Target, an Hsp20/alpha crystallin family protein from Thermoprotei: MSTLEYVQILAFCEATRLEEVQYFRRLSALYAVEAMGESIAEEVINTLAQVQREIERTFRDLWTKIASERPIQLGTWEPPADVIDRDDEVVIYVDVPGFSKDDIRVRVTEDSVEVRAERREEREVEGRYVIRQRVRESLYKKIELPVKVRPEQARARLENGVLEIRIPKSEVAREVQVVVE

Starting binder, a nanobody (VHH): QVQLQESGGGLVQPGGSLRLSCAASGFTFSPNYMSWVRQAPGEGREWVSYISYRGFYTYYADSVKGRFTIARDNVKNTLYLLMDSLKSDDTAVYYCARTEIWIEGDQLTLYGDVWGQGTQVTVSS

Predicted structure:
């Protein structure tokens, strides 16, 4: 890596901070107005603003991945999940490949769900890992719910490595409904 | 510092009534359920009743259904258990608990994460 490339990478990383990126954009706008005229300067400013937003999204996504890995102990995985807001209930799907139902614990509150799973002792292997990418000893996922629910009515089912959690909504029945059981 | 403190226990005759109170301090009022749990001498803990954050949903053990009433006062930050038609079998230490709800295997399980000191209820014949 050449010294020029290194300096350019560092400048790019620092320019993506919100404050510094806003400052750079303002300076570039002033320069463009003096050199090019107002309509061209607007196009340049809008393009720079679009580039800035894409850079911020990219770094935010990357930083989220880095930060989530750093606080997690070795062997803990954060699985993908779907949350579905239906009329009378919230449905949650969590990928839990390689875990049985006895390995999984789910905590439910009125506004959150926490999924924890721990595998029994990891088997020792002979040889040397060449690639080691499988889900490790444990997983953890915390999900904030979009609405209040009834935790005591929660049910879970594990099928094909996917954990399905269904929780009836609180207060949906208070509007205008006939309750039928 | 999160604390729960029970009061209102005592000695009562069979058929009598008591009102237990549990004052909560030091915790942000949150969407947790609250419970009453009792432990008779030489026995394990029995979940007597629980109540949701807003009080719309309640549960009672079959042994106390129809005789006990759980209530909460969110202004006073206090949980109550109104006990009527007391029997000698109701003799126990009664605990107030902030309740977590978990799914473990196929079962819904209740855990207390904050417990009070307990209050003694004795029903003597």
């Amino acid at each position: 890596m050449s010294t020029l490339e290194y300096v350019q990478i560092l400048a790019f990383c620092e320019a993506t901070r919100l404050e510094e990126v806003q400052y750079f954009r303002r300076l570039s706008a002033l320069y463009a107005v003096e050199a090019m005229g107002e309509s061209i300067a607007e196009e340049v400013i809008n393009t720079l603003a679009q580039v800035q937003r894409e850079i911020e999204r990219t770094f935010r996504d990357l930083w989220t991945k880095i930060a989530s890995e750093r606080p997690i102990q070795l062997g803990t995985w954060e699985p993908p999940a779907d949350v579905i807001d239906r009329d009378d209930e919230v449905v949650i799907y969590v990928d839990v490949p390689g875990f049985s139902k006895d390995d999984i614990r789910v905590r439910v509150t009125e506004d959150s769900v926490e999924v924890r799973a721990e595998r029994r002792e990891e088997r020792e292997v002979e040889g040397r890992y060449v690639i080691r990418q499988r889900v490790r000893e444990s997983l953890y996922k915390k999900i904030e719910l979009p609405v209040k629910v009834r935790p005591e009515q929660a049910r879970a089912r594990l099928e094909n490595g996917v954990l399905e959690i269904r929780i009836p909504k609180s207060e949906v029945a208070r509007e205008v409904q006939v309750v039928v059981e | 510092q999160v604390q729960l403190q029970e009061s209102g226990g005592g000695l009562v005759q069979p058929g009598g009534s008591l009102r237990l109170s549990c004052a909560a301090s030091g915790f942000t009022f949150s969407p947790n359920y609250m419970s009453w749990v009792r432990q008779a001498p030489g026995e394990g803990r029995e979940w007597v009743s629980y109540i949701s954050y807003r009080g719309f949903y309640t549960y009672y053990a079959d042994s106390v259904k129809g005789r006990f009433t759980i209530a909460r006062d969110n202004v006073k930050n206090t949980l109550y258990l109104l006990m009527d038609s007391l029997k000698s079998d109701d003799t126990a230490v009664y605990y107030c608990a902030r309740t977590e709800i978990w799914i473990e295997g196929d079962q819904l399980t209740l855990y207390g994460d904050v417990w009070g000191q307990g209050t003694q209820v004795t029903v003597s014949s």

The site takes in the target's strand from I104 to V108, the stretch from R150 to A156, and charged neighbours such as K101 and E110. Numbering runs sequentially along each chain, with no antibody scheme. All structures and binding effects here are computed, not measured. Each round alters the incumbent, the best design so far.

Q: Round 1 makes I101->W + W102->S in the binder's CDR3. What happens?

A: The pair is predicted to diminish binding. Binder I101 forms a backbone hydrogen bond with target V108 and rests against P151 and E152, while binder W102 covers target R105, V106, R107 and R116. The variant cannot be placed reliably. Crowding at 101 or loss of the broad ring at 102 could be responsible.

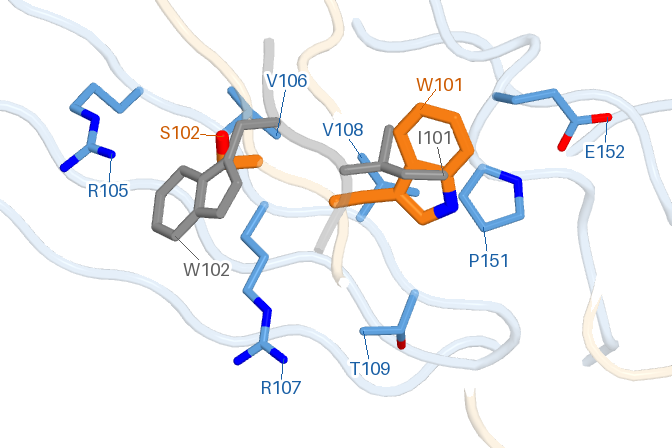
I101->W + W102->S overlaid on the earlier pose, with old side chains gray, new ones orange, and target residues including R105, R107, V108 and E152 blue. Here and below, any dashes link polar atoms that lie close in one sampled model; the description keeps to bonds found in a majority of the models.

Q: How does G105->E + L108->P, also in CDR3, fare in round 2?

A: It is predicted to diminish binding. Binder G105 only grazes target K101, D102 and I104, and binder L108 leans on target E152. The variant's position is uncertain, but removing glycine and adding proline both restrict the backbone, which may distort the loop.

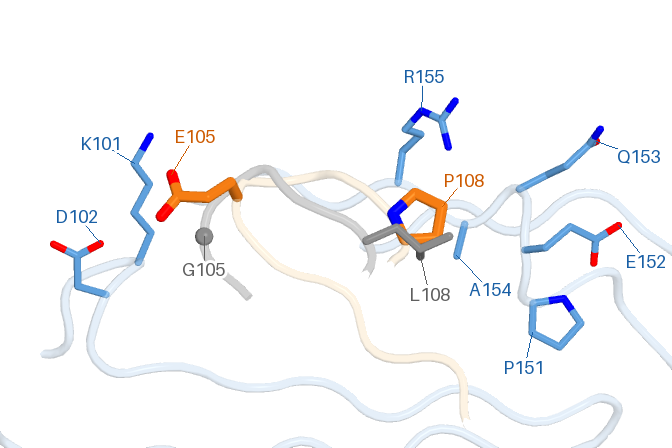
G105->E + L108->P beside target K101, D102 and P151 through R155.

Q: What does Y33->D in CDR1 do in round 3?

A: Predicted binding diminishes. The tyrosine lies against target P151 and E152 and hydrogen bonds to the latter. No dependable pose emerges for aspartate, which probably loses that packing and brings a negative charge toward the glutamate.

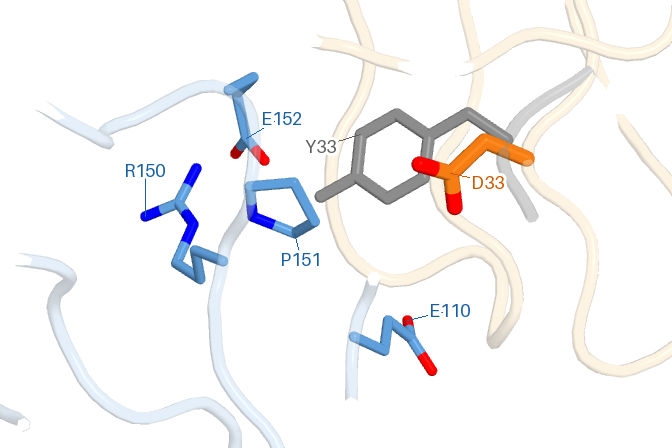
Y33->D overlaid on the earlier pose, with target E110, R150, P151 and E152.

Q: Round 4 tries I103->L in CDR3. What follows?

A: This change is predicted to diminish binding. Binder I103 pairs its backbone with target V106 and nestles against V106, A154, R155 and A156. The leucine variant has no trustworthy placement. Since the two side chains are equal in size, isoleucine's branch near the backbone, which suits strand geometry, may be what matters.

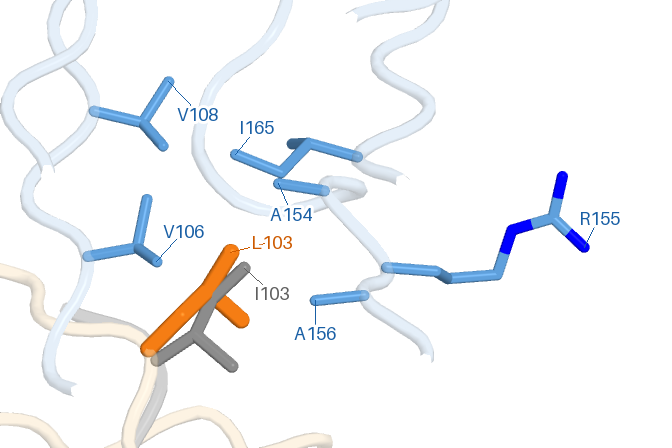
I103->L among target V106, V108, A154, R155 and A156.

Q: And Y33->P in CDR1, in round 5?

A: Proline is predicted to diminish binding, and the modelled complex is uncertain. Like aspartate, it lacks the aromatic ring and hydroxyl that meet target P151 and E152, suggesting that those tyrosine contacts matter.

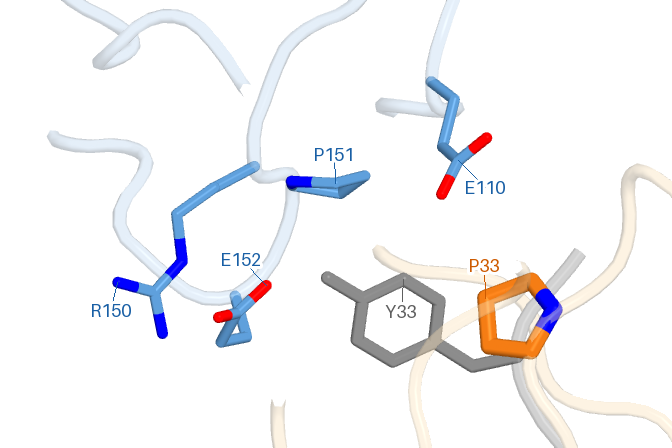
Y33->P overlaid on the earlier pose, near target E110, P151 and E152.

Q: What comes of G105->L in CDR3, in round 6?

A: Binding is predicted to diminish, so the starting design remains the incumbent. The new contacts cannot be read with confidence. Glycine's light touch on target K101, D102 and I104 may conceal a need for little bulk or a flexible backbone.

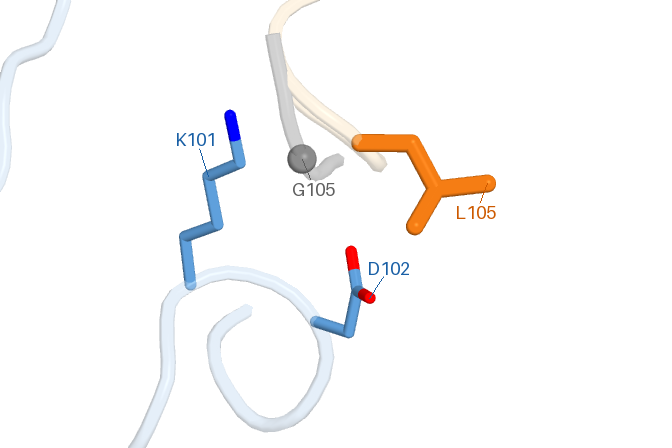
G105->L overlaid on the earlier pose, with target K101 and D102.

Q: Round 7 makes R54->N in CDR2. What happens?

A: The change is predicted to boost binding and enters the incumbent. Arginine has no stable contact with the target, and asparagine only brushes target S170 and V172. Such faint contacts do not explain the gain.

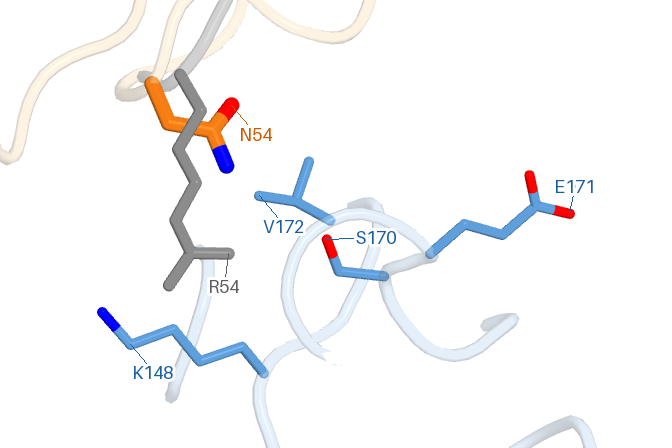
R54->N near target K148, S170, E171 and V172.

Q: How does E100->S + I103->L in CDR3 fare in round 8?

A: Predicted binding diminishes sharply. Binder E100 forms a salt bridge with target R107, which serine cannot replace, and the incumbent's I103 touches target V108 along with its earlier partners. The variant finds no reliable pose. The lost charge pair plausibly adds to the cost of leucine seen in round 4, though E100->S is not tested alone.

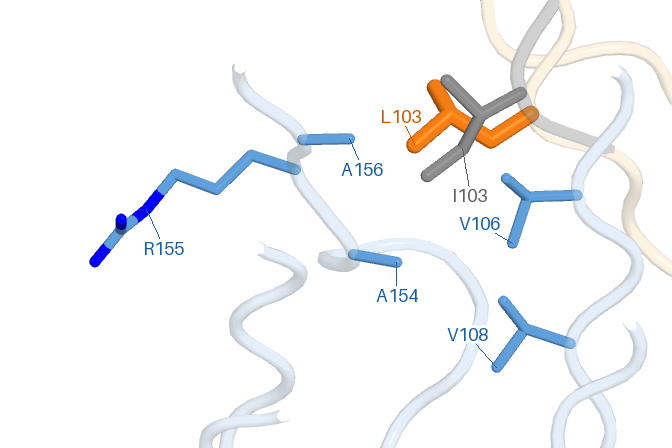
I103->L with target V106, V108 and A154 through A156.

Q: What does F56->L in CDR2 do in round 9?

A: Leucine is predicted to boost binding, and joins N54 in the incumbent. Phenylalanine sits against target V172, whereas leucine meets target E171 and A173 as the binder shifts. A smaller, more flexible side chain may let CDR2 settle better along this stretch.

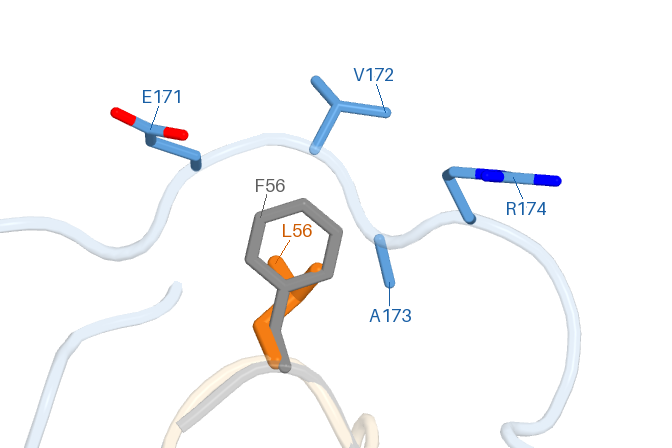
F56->L with the old binder overlaid on the new pose, beside target E171 through R174.

Q: Round 10 combines L56->D + E104->I, in CDR2 and CDR3. What follows?

A: Predicted binding stays about level, and the incumbent stands. Binder D56 trades packing on target E171 and A173 for a salt bridge with R150. Binder I104 still touches target R105 but loses the salt bridge to it.

The pose also moves. Binder Y57 gives up target R150 and its hydrogen bond to the E171 backbone to lie against E152, which binder I101 no longer contacts. Gains and losses may cancel.

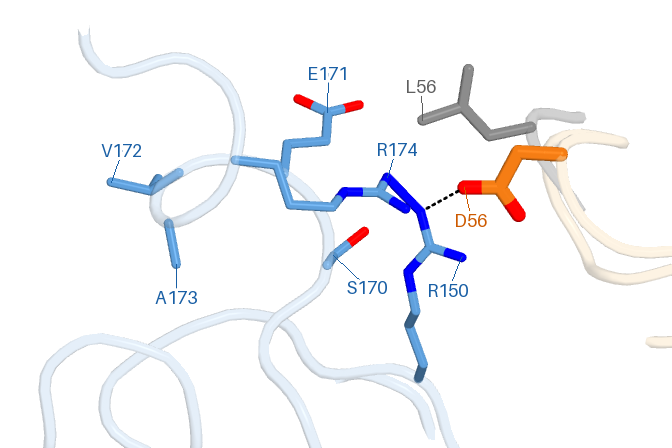
L56->D with target R150 and S170 through R174.

Q: And Y111->E in CDR3, in round 11?

A: Binding is predicted to be essentially unchanged, so the change is not kept. Tyrosine makes no lasting contact, while glutamate forms a salt bridge with target R105. That arginine already pairs with binder E104 in the incumbent, so another partner may add little.

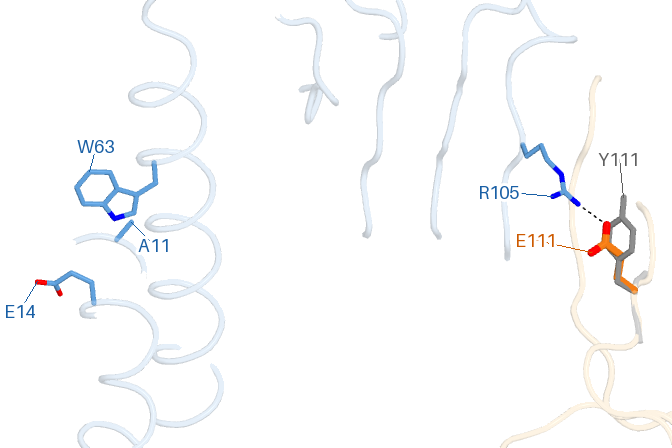
Y111->E with target R105, A11, E14 and W63.

Q: What comes of I103->W in CDR3, in round 12?

A: Tryptophan is predicted to diminish binding greatly. It keeps the backbone bond to target V106 and the contact with A154, but leaves its packing on V106, R155 and A156 for E152 and a hydrogen bond to the P151 backbone. The binder shifts, and its D106 gains packing on target K101. The large ring seems unable to fit where isoleucine does, and the new contacts apparently fail to compensate.

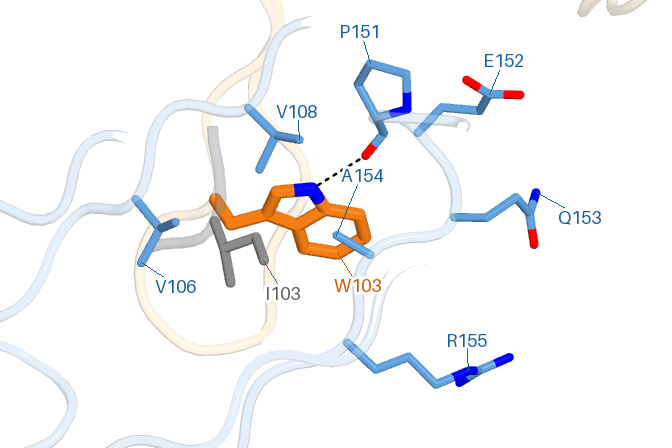
I103->W among target V106, V108 and P151 through R155.

Q: Round 13 makes I101->L + G112->A in CDR3. What happens?

A: Together they are predicted to diminish binding severely, leaving no credible pose. The incumbent's I101 bonds to the backbone of target V108 and touches P151 and E152, while its G112 has no steady partner on the target. Leucine may disturb the strand pairing, or alanine may strain the loop. This round cannot separate the two.

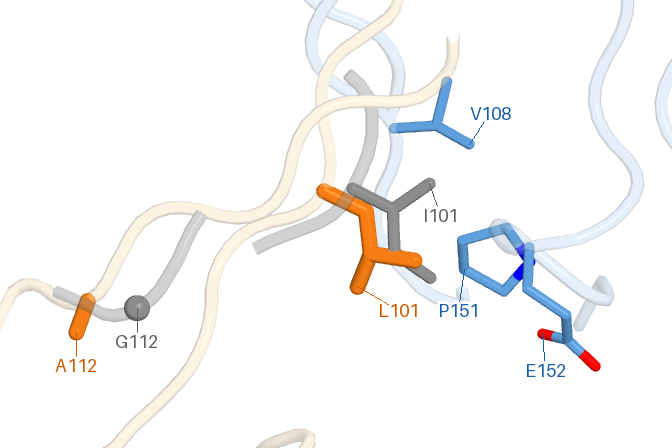
I101->L + G112->A with target V108, P151 and E152.

Q: How does P31->S + Y53->S, in CDR1 and CDR2, fare in round 14?

A: The pair is predicted to boost binding strongly, and both changes enter the incumbent. Binder position 31 just skims target E110 before and after. At binder position 53, a ring pressed against E110 gives way to a serine that hydrogen bonds to it. The pose shifts, and binder I103 gains contact with target V108. A small hydroxyl side chain may suit the carboxylate and help CDR3 seat itself, though removing proline could also contribute.

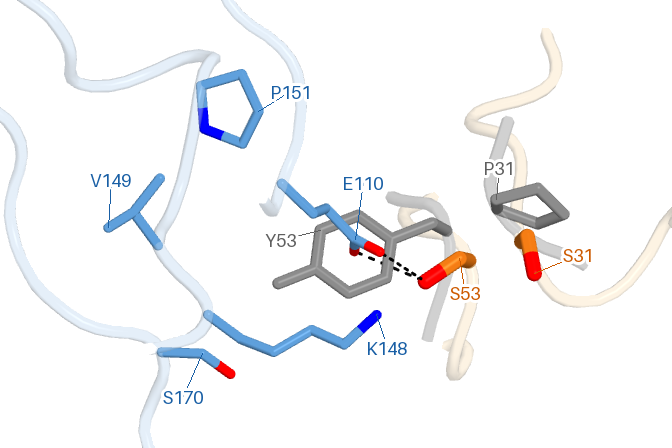
P31->S + Y53->S near target E110, K148, V149, P151 and S170.

Q: What does E104->D + G105->E in CDR3 do in round 15?

A: Predicted binding diminishes, and neither change is kept. The shorter binder D104 retains the salt bridge with target R105 but loses the packing. Where glycine made only glancing contact, binder E105 presses against target D102, bringing like charges together. Binder I103 also loses target V108. Repulsion may contribute, but uncharged leucine also fares poorly at 105, hinting at a broader preference for glycine.

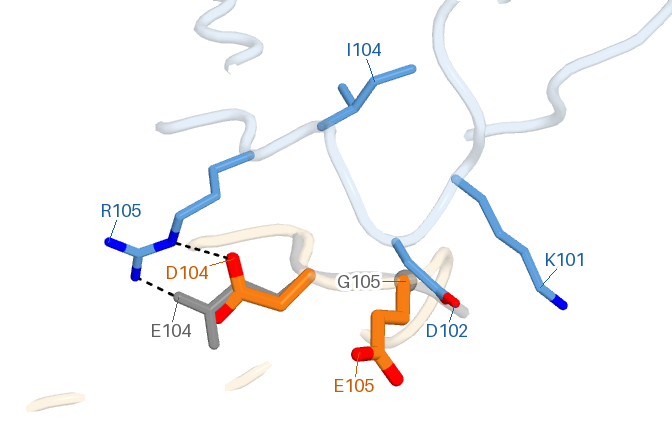
E104->D + G105->E with target K101, D102, I104 and R105.

The best design overall carries P31->S + Y53->S + R54->N + F56->L, which together are predicted to boost binding greatly over the start.

Final sequence: QVQLQESGGGLVQPGGSLRLSCAASGFTFSSNYMSWVRQAPGEGREWVSYISSNGLYTYYADSVKGRFTIARDNVKNTLYLLMDSLKSDDTAVYYCARTEIWIEGDQLTLYGDVWGQGTQVTVSS

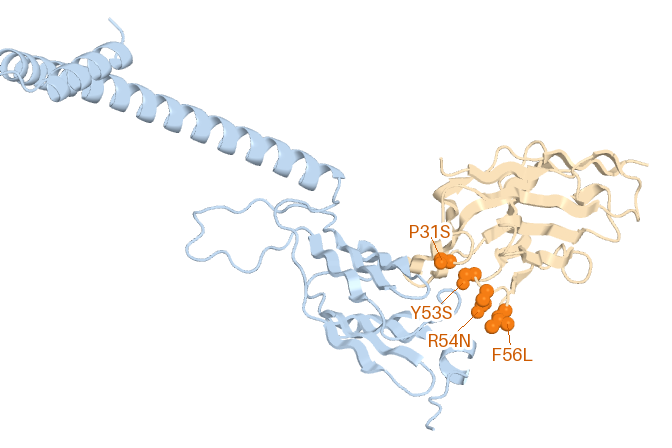
The whole final complex, with the target pale blue, the binder pale orange, and side chains that differ from the start as orange spheres.

The predictions favor a binder whose CDR3 pairs with the target's strand, with binder I101 and I103 bonding to the backbones of target V108 and V106. Isoleucine is preferred at 103 over leucine or tryptophan. Between the isoleucines, the broad ring of binder W102 lies across target R105, R107 and R116. Acidic binder residues E100, E104 and D106 meet target R107, R105 and K101, respectively, while binder Y33, Y50 and L108 gather around target E152.

In CDR2, the predictions favor smaller side chains: asparagine at 54, leucine at 56, and a serine at 53 that hydrogen bonds to target E110, tested only alongside binder S31. Binder Y57 adds packing on target R150 and a bond to the E171 backbone.

They disfavor replacing binder Y33 with aspartate or proline, putting bulk or negative charge at G105, and reshaping the run from E100 to I103, although only 103 is isolated within that run. An added salt bridge does not by itself promise stronger predicted binding.